Engineer: The target is an ATP-binding protein, or possibly one domain of it: MKGALRCLPSAAAAGPIPPATENLSYSMLLPGGAYCAGLARRSIESLLSRHGLSDLCETAALAASELVAAAYRFTPDREMILRVRWQFEALRIVLYDQHPAHPSPVAAEECRDRRSRSMWLLAAAVDAHGGDWGLAPVLTPGGGTKSWALLHR

The starting design is a 94-residue minibinder: MSENLDEKFDKAYEKAKEYFKKEEFDPDEIFTFKEFLSYFTKKFLGIPYNKNFKKTPEYKIIKKRVKKLLKKVLGKNYDRDQATFKEFREYFEK

The predicted pose of the binder on its target:
Amino acid sequence: MKGALRCLPSAAAAGPIPPATENLSYSMLLPGGAYCAGLARRSIESLLSRHGLSDLCETAALAASELVAAAYRFTPDREMILRVRWQFEALRIVLYDQHPAHPSPVAAEECRDRRSRSMWLLAAAVDAHGGDWGLAPVLTPGGGTKSWALLHR
Amino acid sequence: MSENLDEKFDKAYEKAKEYFKKEEFDPDEIFTFKEFLSYFTKKFLGIPYNKNFKKTPEYKIIKKRVKKLLKKVLGKNYDRDQATFKEFREYFEK
């Protein structure tokens, strides 16, 4: 089974692709259990160390943990997607959840306000860093809530 | 820098056109106004985006102009505070 065990793309690069800041791009599907915030934190620490972003590690790990923990509190036991990417000279940490639609715009805003207020530790850490964070409803098909942090170097 | 802001925005607009033609993103990826403001300022205006810049009068002017641009990207959906990559690309490709 000699040739069948080698699956090389015809346009393969000449050498290995080492981890670098500019190629940091990861997407993780999380099952949505209470344990996911800790896993997200540890995953971010490992990814940043490998990609030369250890200076952001403490703030980013806190941000990832807080984003995932809030999604769990407000939409427990549903899958979520954590995306971590170096883009536009910033570390972008994005969490997509499956938060359901609310009966009215007023109810939706009240829920987002409660979630936003509960995220005071993330807000304080990101503000001290000089970054940005936020919550937004996903208004395209699929729904859910996007919660995110941007950390500049 | 304030004296030629219109010229800087014209150049930034042209850079954005080239960027959205070429870049490969998930077309359904969502960018909020705050994210787009940071990207536009750094990538297309070439201005460092940090705490010190956020305290300047220029920041307020740029924020207002970028918000107007987002509303143009959204068209009749201008009440939204987010757009997909596909919506940005469609706007800049016309």

Where do they meet?

Analyst: On the target's strands and neighbouring loops, which present positive Arg83, Arg92 and Lys146, acidic Asp132, and nonpolar Phe88, Leu139 and Trp148. All structures and binding outcomes here are computed, with no measurements behind them. Each variant is compared with the template, meaning the best design so far.

Engineer: Would you keep or drop the binder variant changing glutamate 35 to arginine?

Analyst: Drop it; predicted binding suffers badly. Glu35, in the binder's second helix, forms salt bridges with target Arg92 and Lys146 and rests against Trp148. The variant has no reliable pose, probably because arginine brings positive charge to an already positive patch.

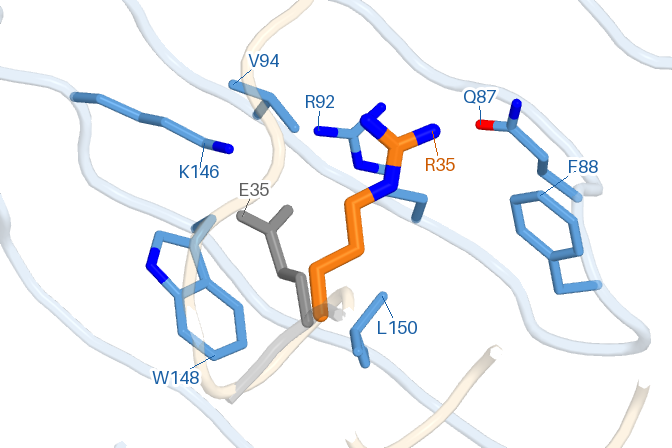
Glutamate 35 to arginine, overlaid on the template's pose, with the old side chain gray, the new one orange, and target residues including Arg92, Lys146 and Trp148 blue. These views use one predicted model apiece and draw its polar contacts as dashes; the discussion ignores those that don't recur across predictions.

Engineer: True or false: glutamine 82 to phenylalanine changes binding very little.

Analyst: False; modelled binding deteriorates sharply. Gln82, on the binder's second strand, hydrogen-bonds to the backbone of target Pro137 and Leu139. Phenylalanine cannot make those bonds, which may explain why no convincing complex emerges.

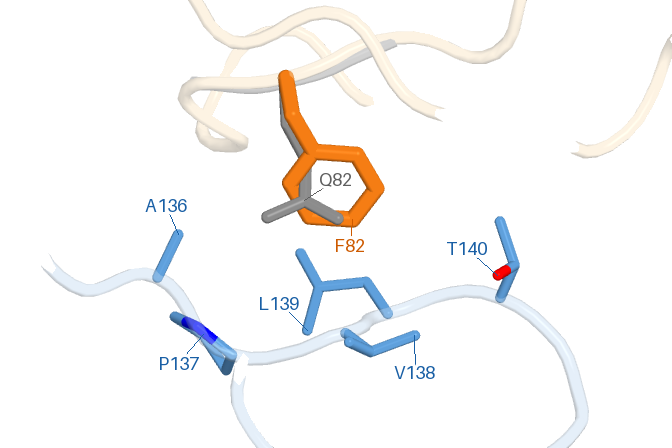
Glutamine 82 to phenylalanine, overlaid on the template's pose beside target Pro137 and Leu139.

Engineer: Should glutamate 29 to aspartate be avoided?

Analyst: Not necessarily; it's predicted to be neutral, so the template stays. This binder loop residue trades salt bridges with target Arg83 and Arg92 for ones with Arg85 and Arg92, adding a hydrogen bond to Tyr96. The arginine cluster seems to accommodate either acid.

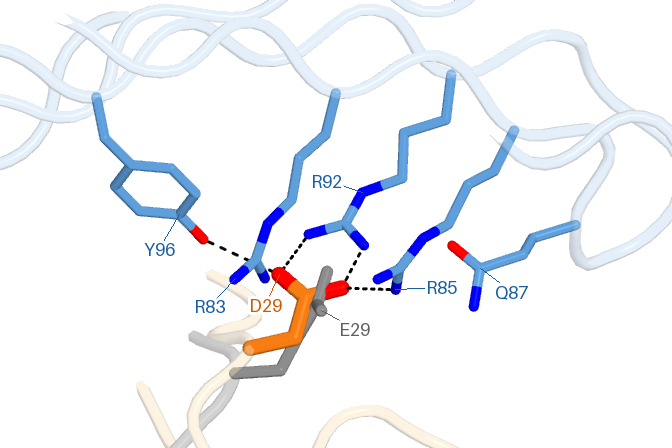
Glutamate 29 to aspartate among target Arg83, Arg85, Arg92 and Tyr96.

Engineer: Assess whether phenylalanine 31 to glutamate damages binding.

Analyst: It does; predicted binding suffers greatly. Phe31, on the binder's first strand, lies against target Arg92, whereas the variant cannot be placed with confidence. Despite the nearby positive charge, this position appears to need a nonpolar side chain.

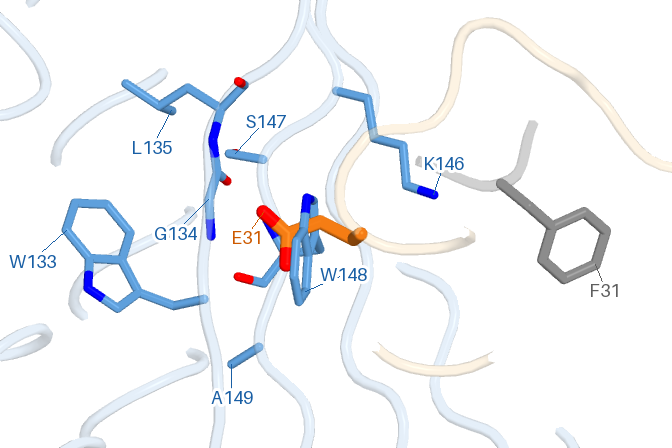
Phenylalanine 31 to glutamate, overlaid on the template's pose, with target Trp133, Lys146 and Trp148.

Engineer: Would you keep or drop glutamate 29 to aspartate combined with glutamate 35 to proline?

Analyst: Drop it; computed binding is far worse, with no dependable pose. The aspartate is neutral alone, so proline is the likely cause. It removes the charge that pairs with target Arg92 and Lys146, and may distort the binder's helix.

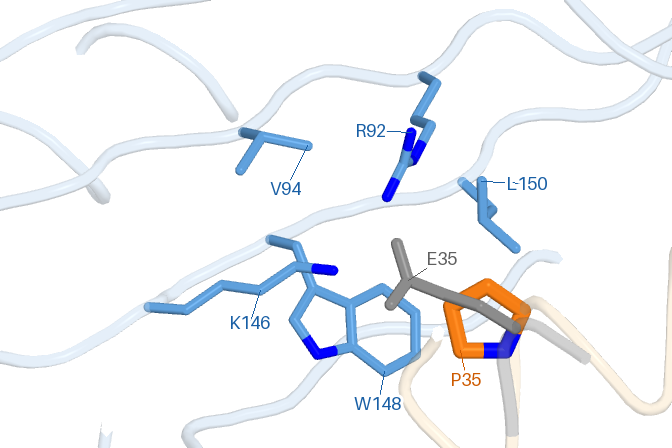
Glutamate 35 to proline, overlaid on the template's pose near target Arg92, Lys146 and Trp148.

Engineer: True or false: lysine 43 to glutamine changes binding very little.

Analyst: False; predicted binding improves greatly, and this becomes the template. Lys43, in the binder's second helix, only leans on target Phe88. Glutamine keeps that contact and hydrogen-bonds to target His152 and the backbone of Phe88 and Glu89. Binder Ser38, Tyr39 and Phe44 also gain contacts, suggesting that the whole helix seats better.

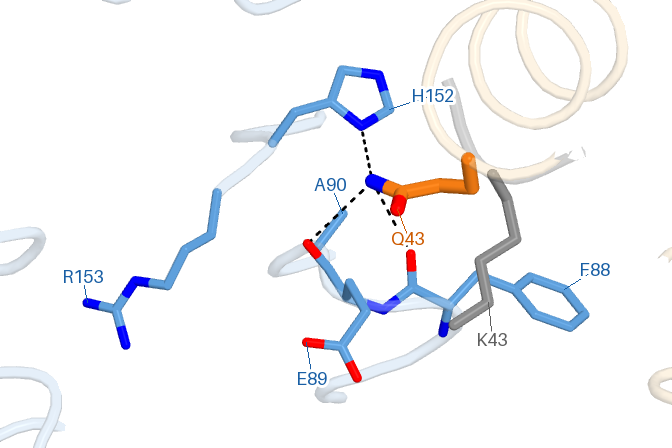
Lysine 43 to glutamine near target Phe88, Glu89 and His152, with the old binder overlaid on the new pose.

Engineer: Should threonine 32 to serine together with glutamate 35 to glutamine be avoided?

Analyst: Yes, expected binding drops steeply, and the pose is uncertain. Thr32, on the binder's first strand, only grazes target Ala136, Lys146 and Trp148. Losing the charge of binder Glu35 is the likelier cause, although neither substitution is tested alone.

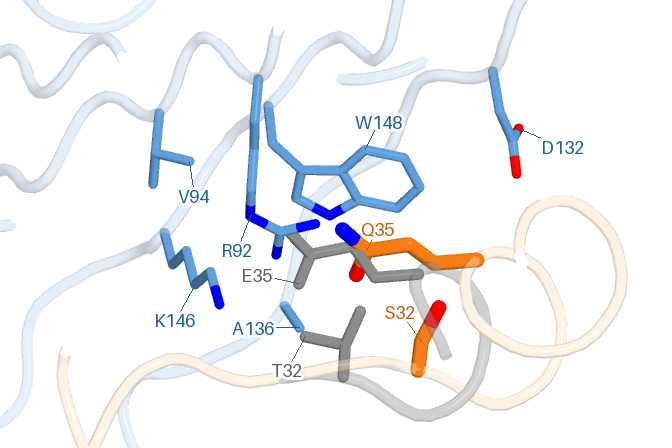
Threonine 32 to serine and glutamate 35 to glutamine, with target Arg92, Ala136, Lys146 and Trp148.

Engineer: Assess whether glutamate 29 to asparagine plus arginine 80 to phenylalanine damages binding.

Analyst: It does; modelled binding suffers heavily. In this template, binder Glu29 pairs with target Arg85 and Arg92, which uncharged asparagine merely brushes. Binder loop residue Arg80 rests on target Leu139, while phenylalanine finds no lasting contact. Binder Tyr39 also loses its packing against target Arg92. Either substitution could be responsible.

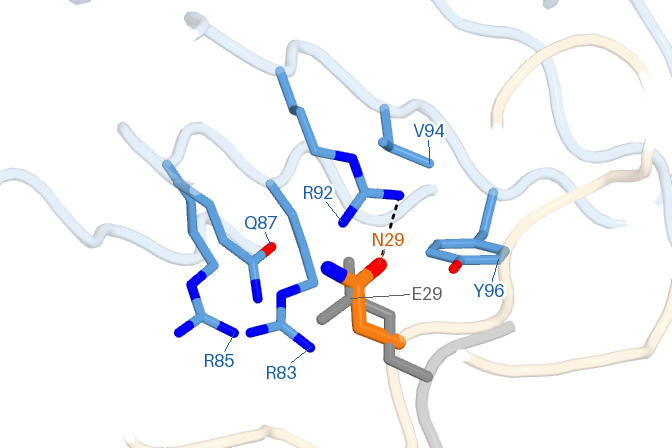
Glutamate 29 to asparagine near target Arg83, Arg85 and Arg92.

Engineer: Would you keep or drop the tyrosine 39 to isoleucine variant?

Analyst: Keep it as the template; predicted binding improves. Tyr39, in the binder's second helix, hydrogen-bonds to the backbone of target Gln87 and touches Phe88, Ala90, Arg92 and Leu150. Isoleucine retains only Phe88 and Leu150. A compact hydrophobic side chain may suit that nonpolar pair better, even with fewer contacts.

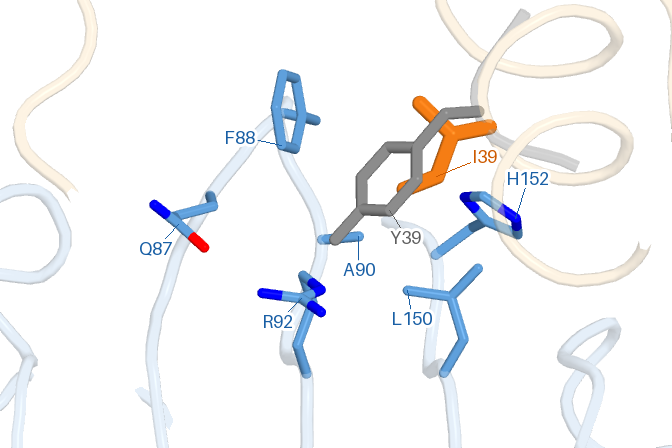
Tyrosine 39 to isoleucine beside target Gln87, Phe88 and Leu150.

Engineer: True or false: lysine 42 to histidine changes binding very little.

Analyst: True, as modelled, and the template keeps lysine. Both side chains reach from the binder's second helix to lie against target His152, so a full positive charge seems unnecessary here.

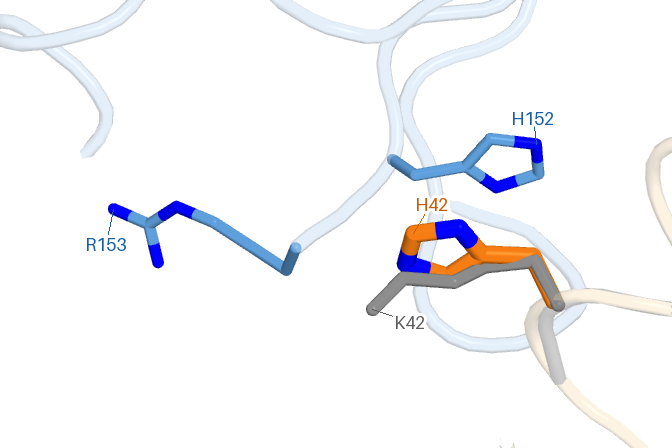
Lysine 42 to histidine beside target His152 and Arg153.

Engineer: Should isoleucine 30 to glutamine be avoided?

Analyst: Not necessarily; the prediction is neutral, and isoleucine stays. On the binder's first strand, Ile30 bonds through its backbone to target Tyr96 and Lys146. With glutamine, Arg92 replaces Tyr96, and the side chain bonds to the target backbone at Pro137 and Leu139. However, binder Gln82 loses its own bond to Leu139, so gains and losses may cancel.

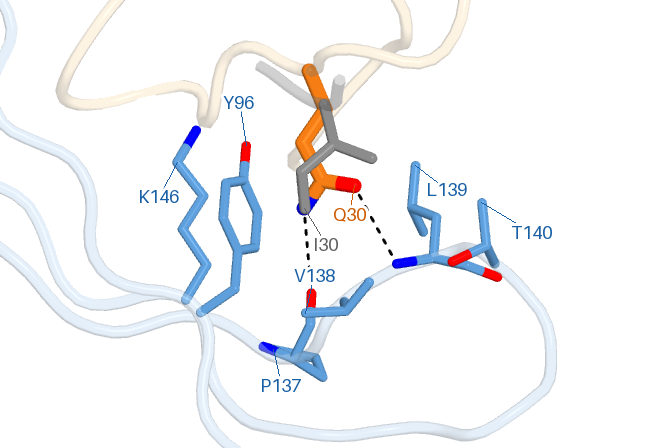
Isoleucine 30 to glutamine near target Pro137, Leu139 and Lys146.

Engineer: Assess whether phenylalanine 25 to isoleucine with glutamate 35 to isoleucine damages binding.

Analyst: It does; computed binding suffers severely, leaving no trustworthy pose. Binder loop residue Phe25 only skims target Arg85 and Gln87. Removing binder Glu35's salt bridges to target Arg92 and Lys146 probably matters more, though this pair cannot establish that.

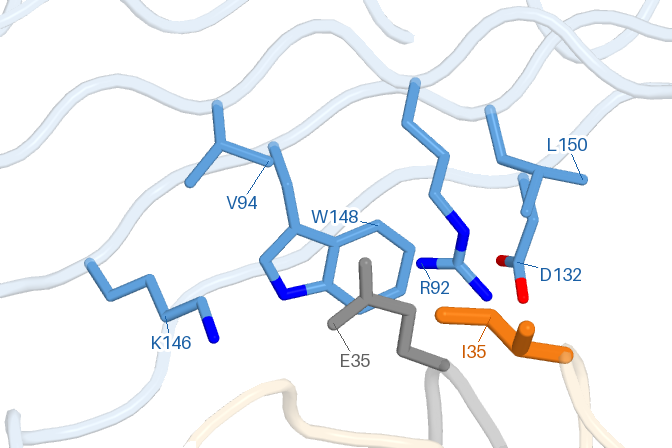
Glutamate 35 to isoleucine near target Arg92, Lys146 and Trp148.

Engineer: Would you keep or drop phenylalanine 31 to leucine with glutamine 43 to lysine?

Analyst: Keep it; predicted binding improves, and both enter the template. Binder Phe31 presses against target Phe88 and Arg92, which leucine touches only lightly. Restoring binder Lys43 exchanges glutamine's hydrogen bonds for a salt bridge with target Glu89, while binder Lys34, Lys42 and Phe85 gain contacts. Neither substitution can take sole credit, and glutamine's earlier advantage may depend on its neighbours.

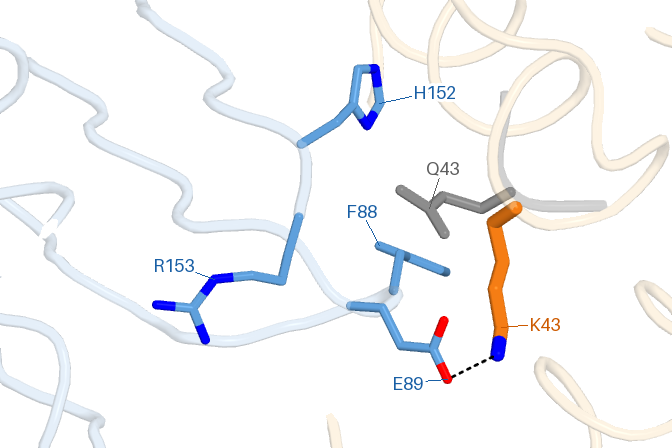
Glutamine 43 to lysine beside target Phe88, Glu89 and His152.

Engineer: True or false: phenylalanine 20 to tryptophan changes binding very little.

Analyst: True; expected binding holds, and the template is unchanged. Either ring, projecting from the binder's first helix, meets target Phe88. The larger one gains no new partner, and binder Lys42 and Phe44 each lose a contact.

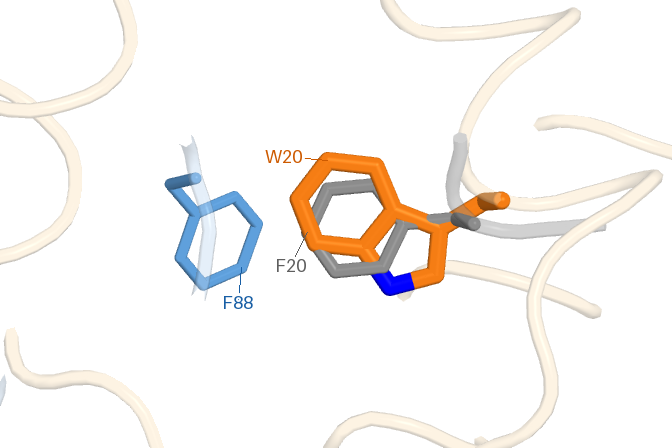
Phenylalanine 20 to tryptophan beside target Phe88.

Engineer: Should glutamate 23 to isoleucine plus lysine 42 to histidine be avoided?

Analyst: Not necessarily; the pair is modelled as neutral and isn't carried forward. Binder loop position 23 goes from no stable contact to touching target Phe88. Histidine keeps lysine's contact with target His152 but loses its bond to the Arg153 backbone, and binder Tyr49 loses its bond to target Asp132. These changes may offset each other.

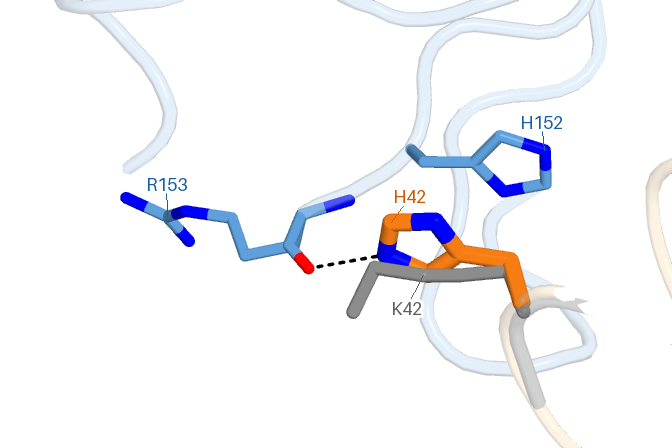
Lysine 42 to histidine with target His152 and Arg153.

Engineer: Assess whether isoleucine 30 to threonine damages binding.

Analyst: It doesn't; predicted binding improves, making this the template. Binder Ile30 rests on target Lys146 and bonds to it through the backbone. Threonine keeps that bond, adds a backbone bond to target Arg92, touches Leu139 and offers its hydroxyl to Lys146. Glutamine also reaches Arg92 and Leu139 without benefit, so the hydroxyl bond may be the difference.

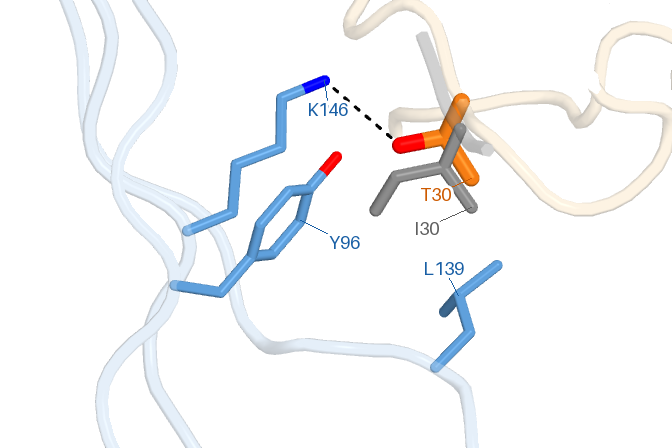
Isoleucine 30 to threonine near target Tyr96, Leu139 and Lys146.

Engineer: Would you keep or drop the tyrosine 49 to threonine variant?

Analyst: Either way; computed binding hardly shifts, so tyrosine stays. This binder loop residue gives up packing and a hydrogen bond with target Asp132 for a bond to the Gly130 backbone. Binder Lys34 loses its salt bridge to Asp132, but binder Ser38 gains a hydrogen bond there, perhaps compensating.

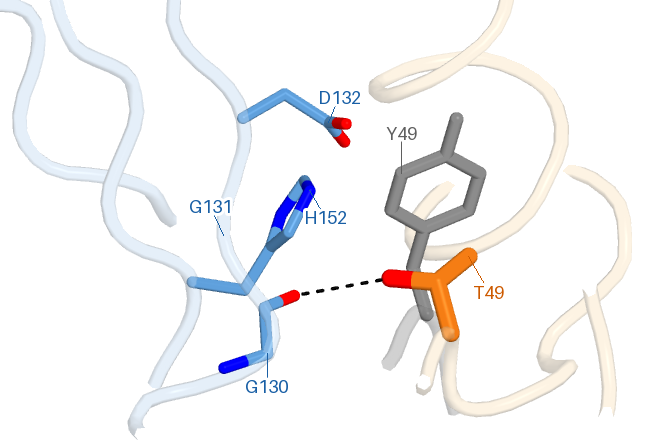
Tyrosine 49 to threonine near target Gly130 and Asp132.

Engineer: Which design ranks best overall?

Analyst: The one carrying isoleucine 30 to threonine, phenylalanine 31 to leucine and tyrosine 39 to isoleucine, with position 43 back at lysine. Its interface is confidently modelled, and its predicted binding is far better than the starting design's.

Its sequence is: MSENLDEKFDKAYEKAKEYFKKEEFDPDETLTFKEFLSIFTKKFLGIPYNKNFKKTPEYKIIKKRVKKLLKKVLGKNYDRDQATFKEFREYFEK

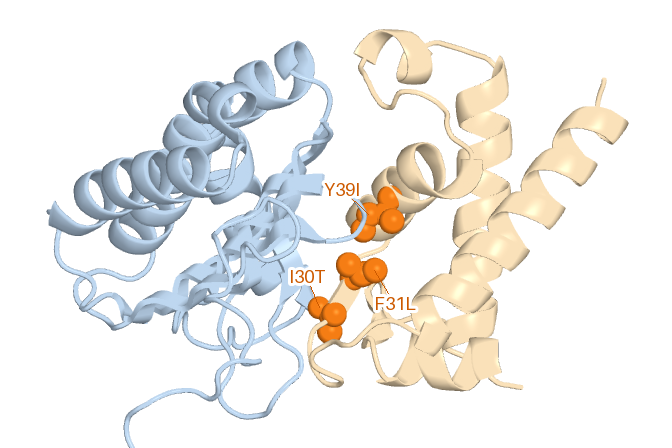
The final complex, with the target pale blue, the binder pale orange and side chains differing from the start as orange spheres.

Engineer: What does this target want from a binder?

Analyst: The predictions favor acids facing its positive patch: glutamate at binder position 35 for target Arg92 and Lys146, and glutamate or aspartate at 29 for the arginine cluster. Nearby, they favor hydrogen bonding, with binder Thr30 meeting target Lys146 and binder Gln82 meeting the target backbone at Pro137.

Around target Phe88, they favor nonpolar side chains: binder Ile39, leucine or phenylalanine at 31, and an aromatic ring at 20. Binder position 43 can engage the same loop with lysine or glutamine, apparently depending on context, while 42 and 49 tolerate the alternatives tried.

Avoid glutamate at binder position 31, phenylalanine at 82, and asparagine at 29 paired with phenylalanine at 80. Above all, avoid replacing binder Glu35, since every variant lacking it is predicted to bind far worse.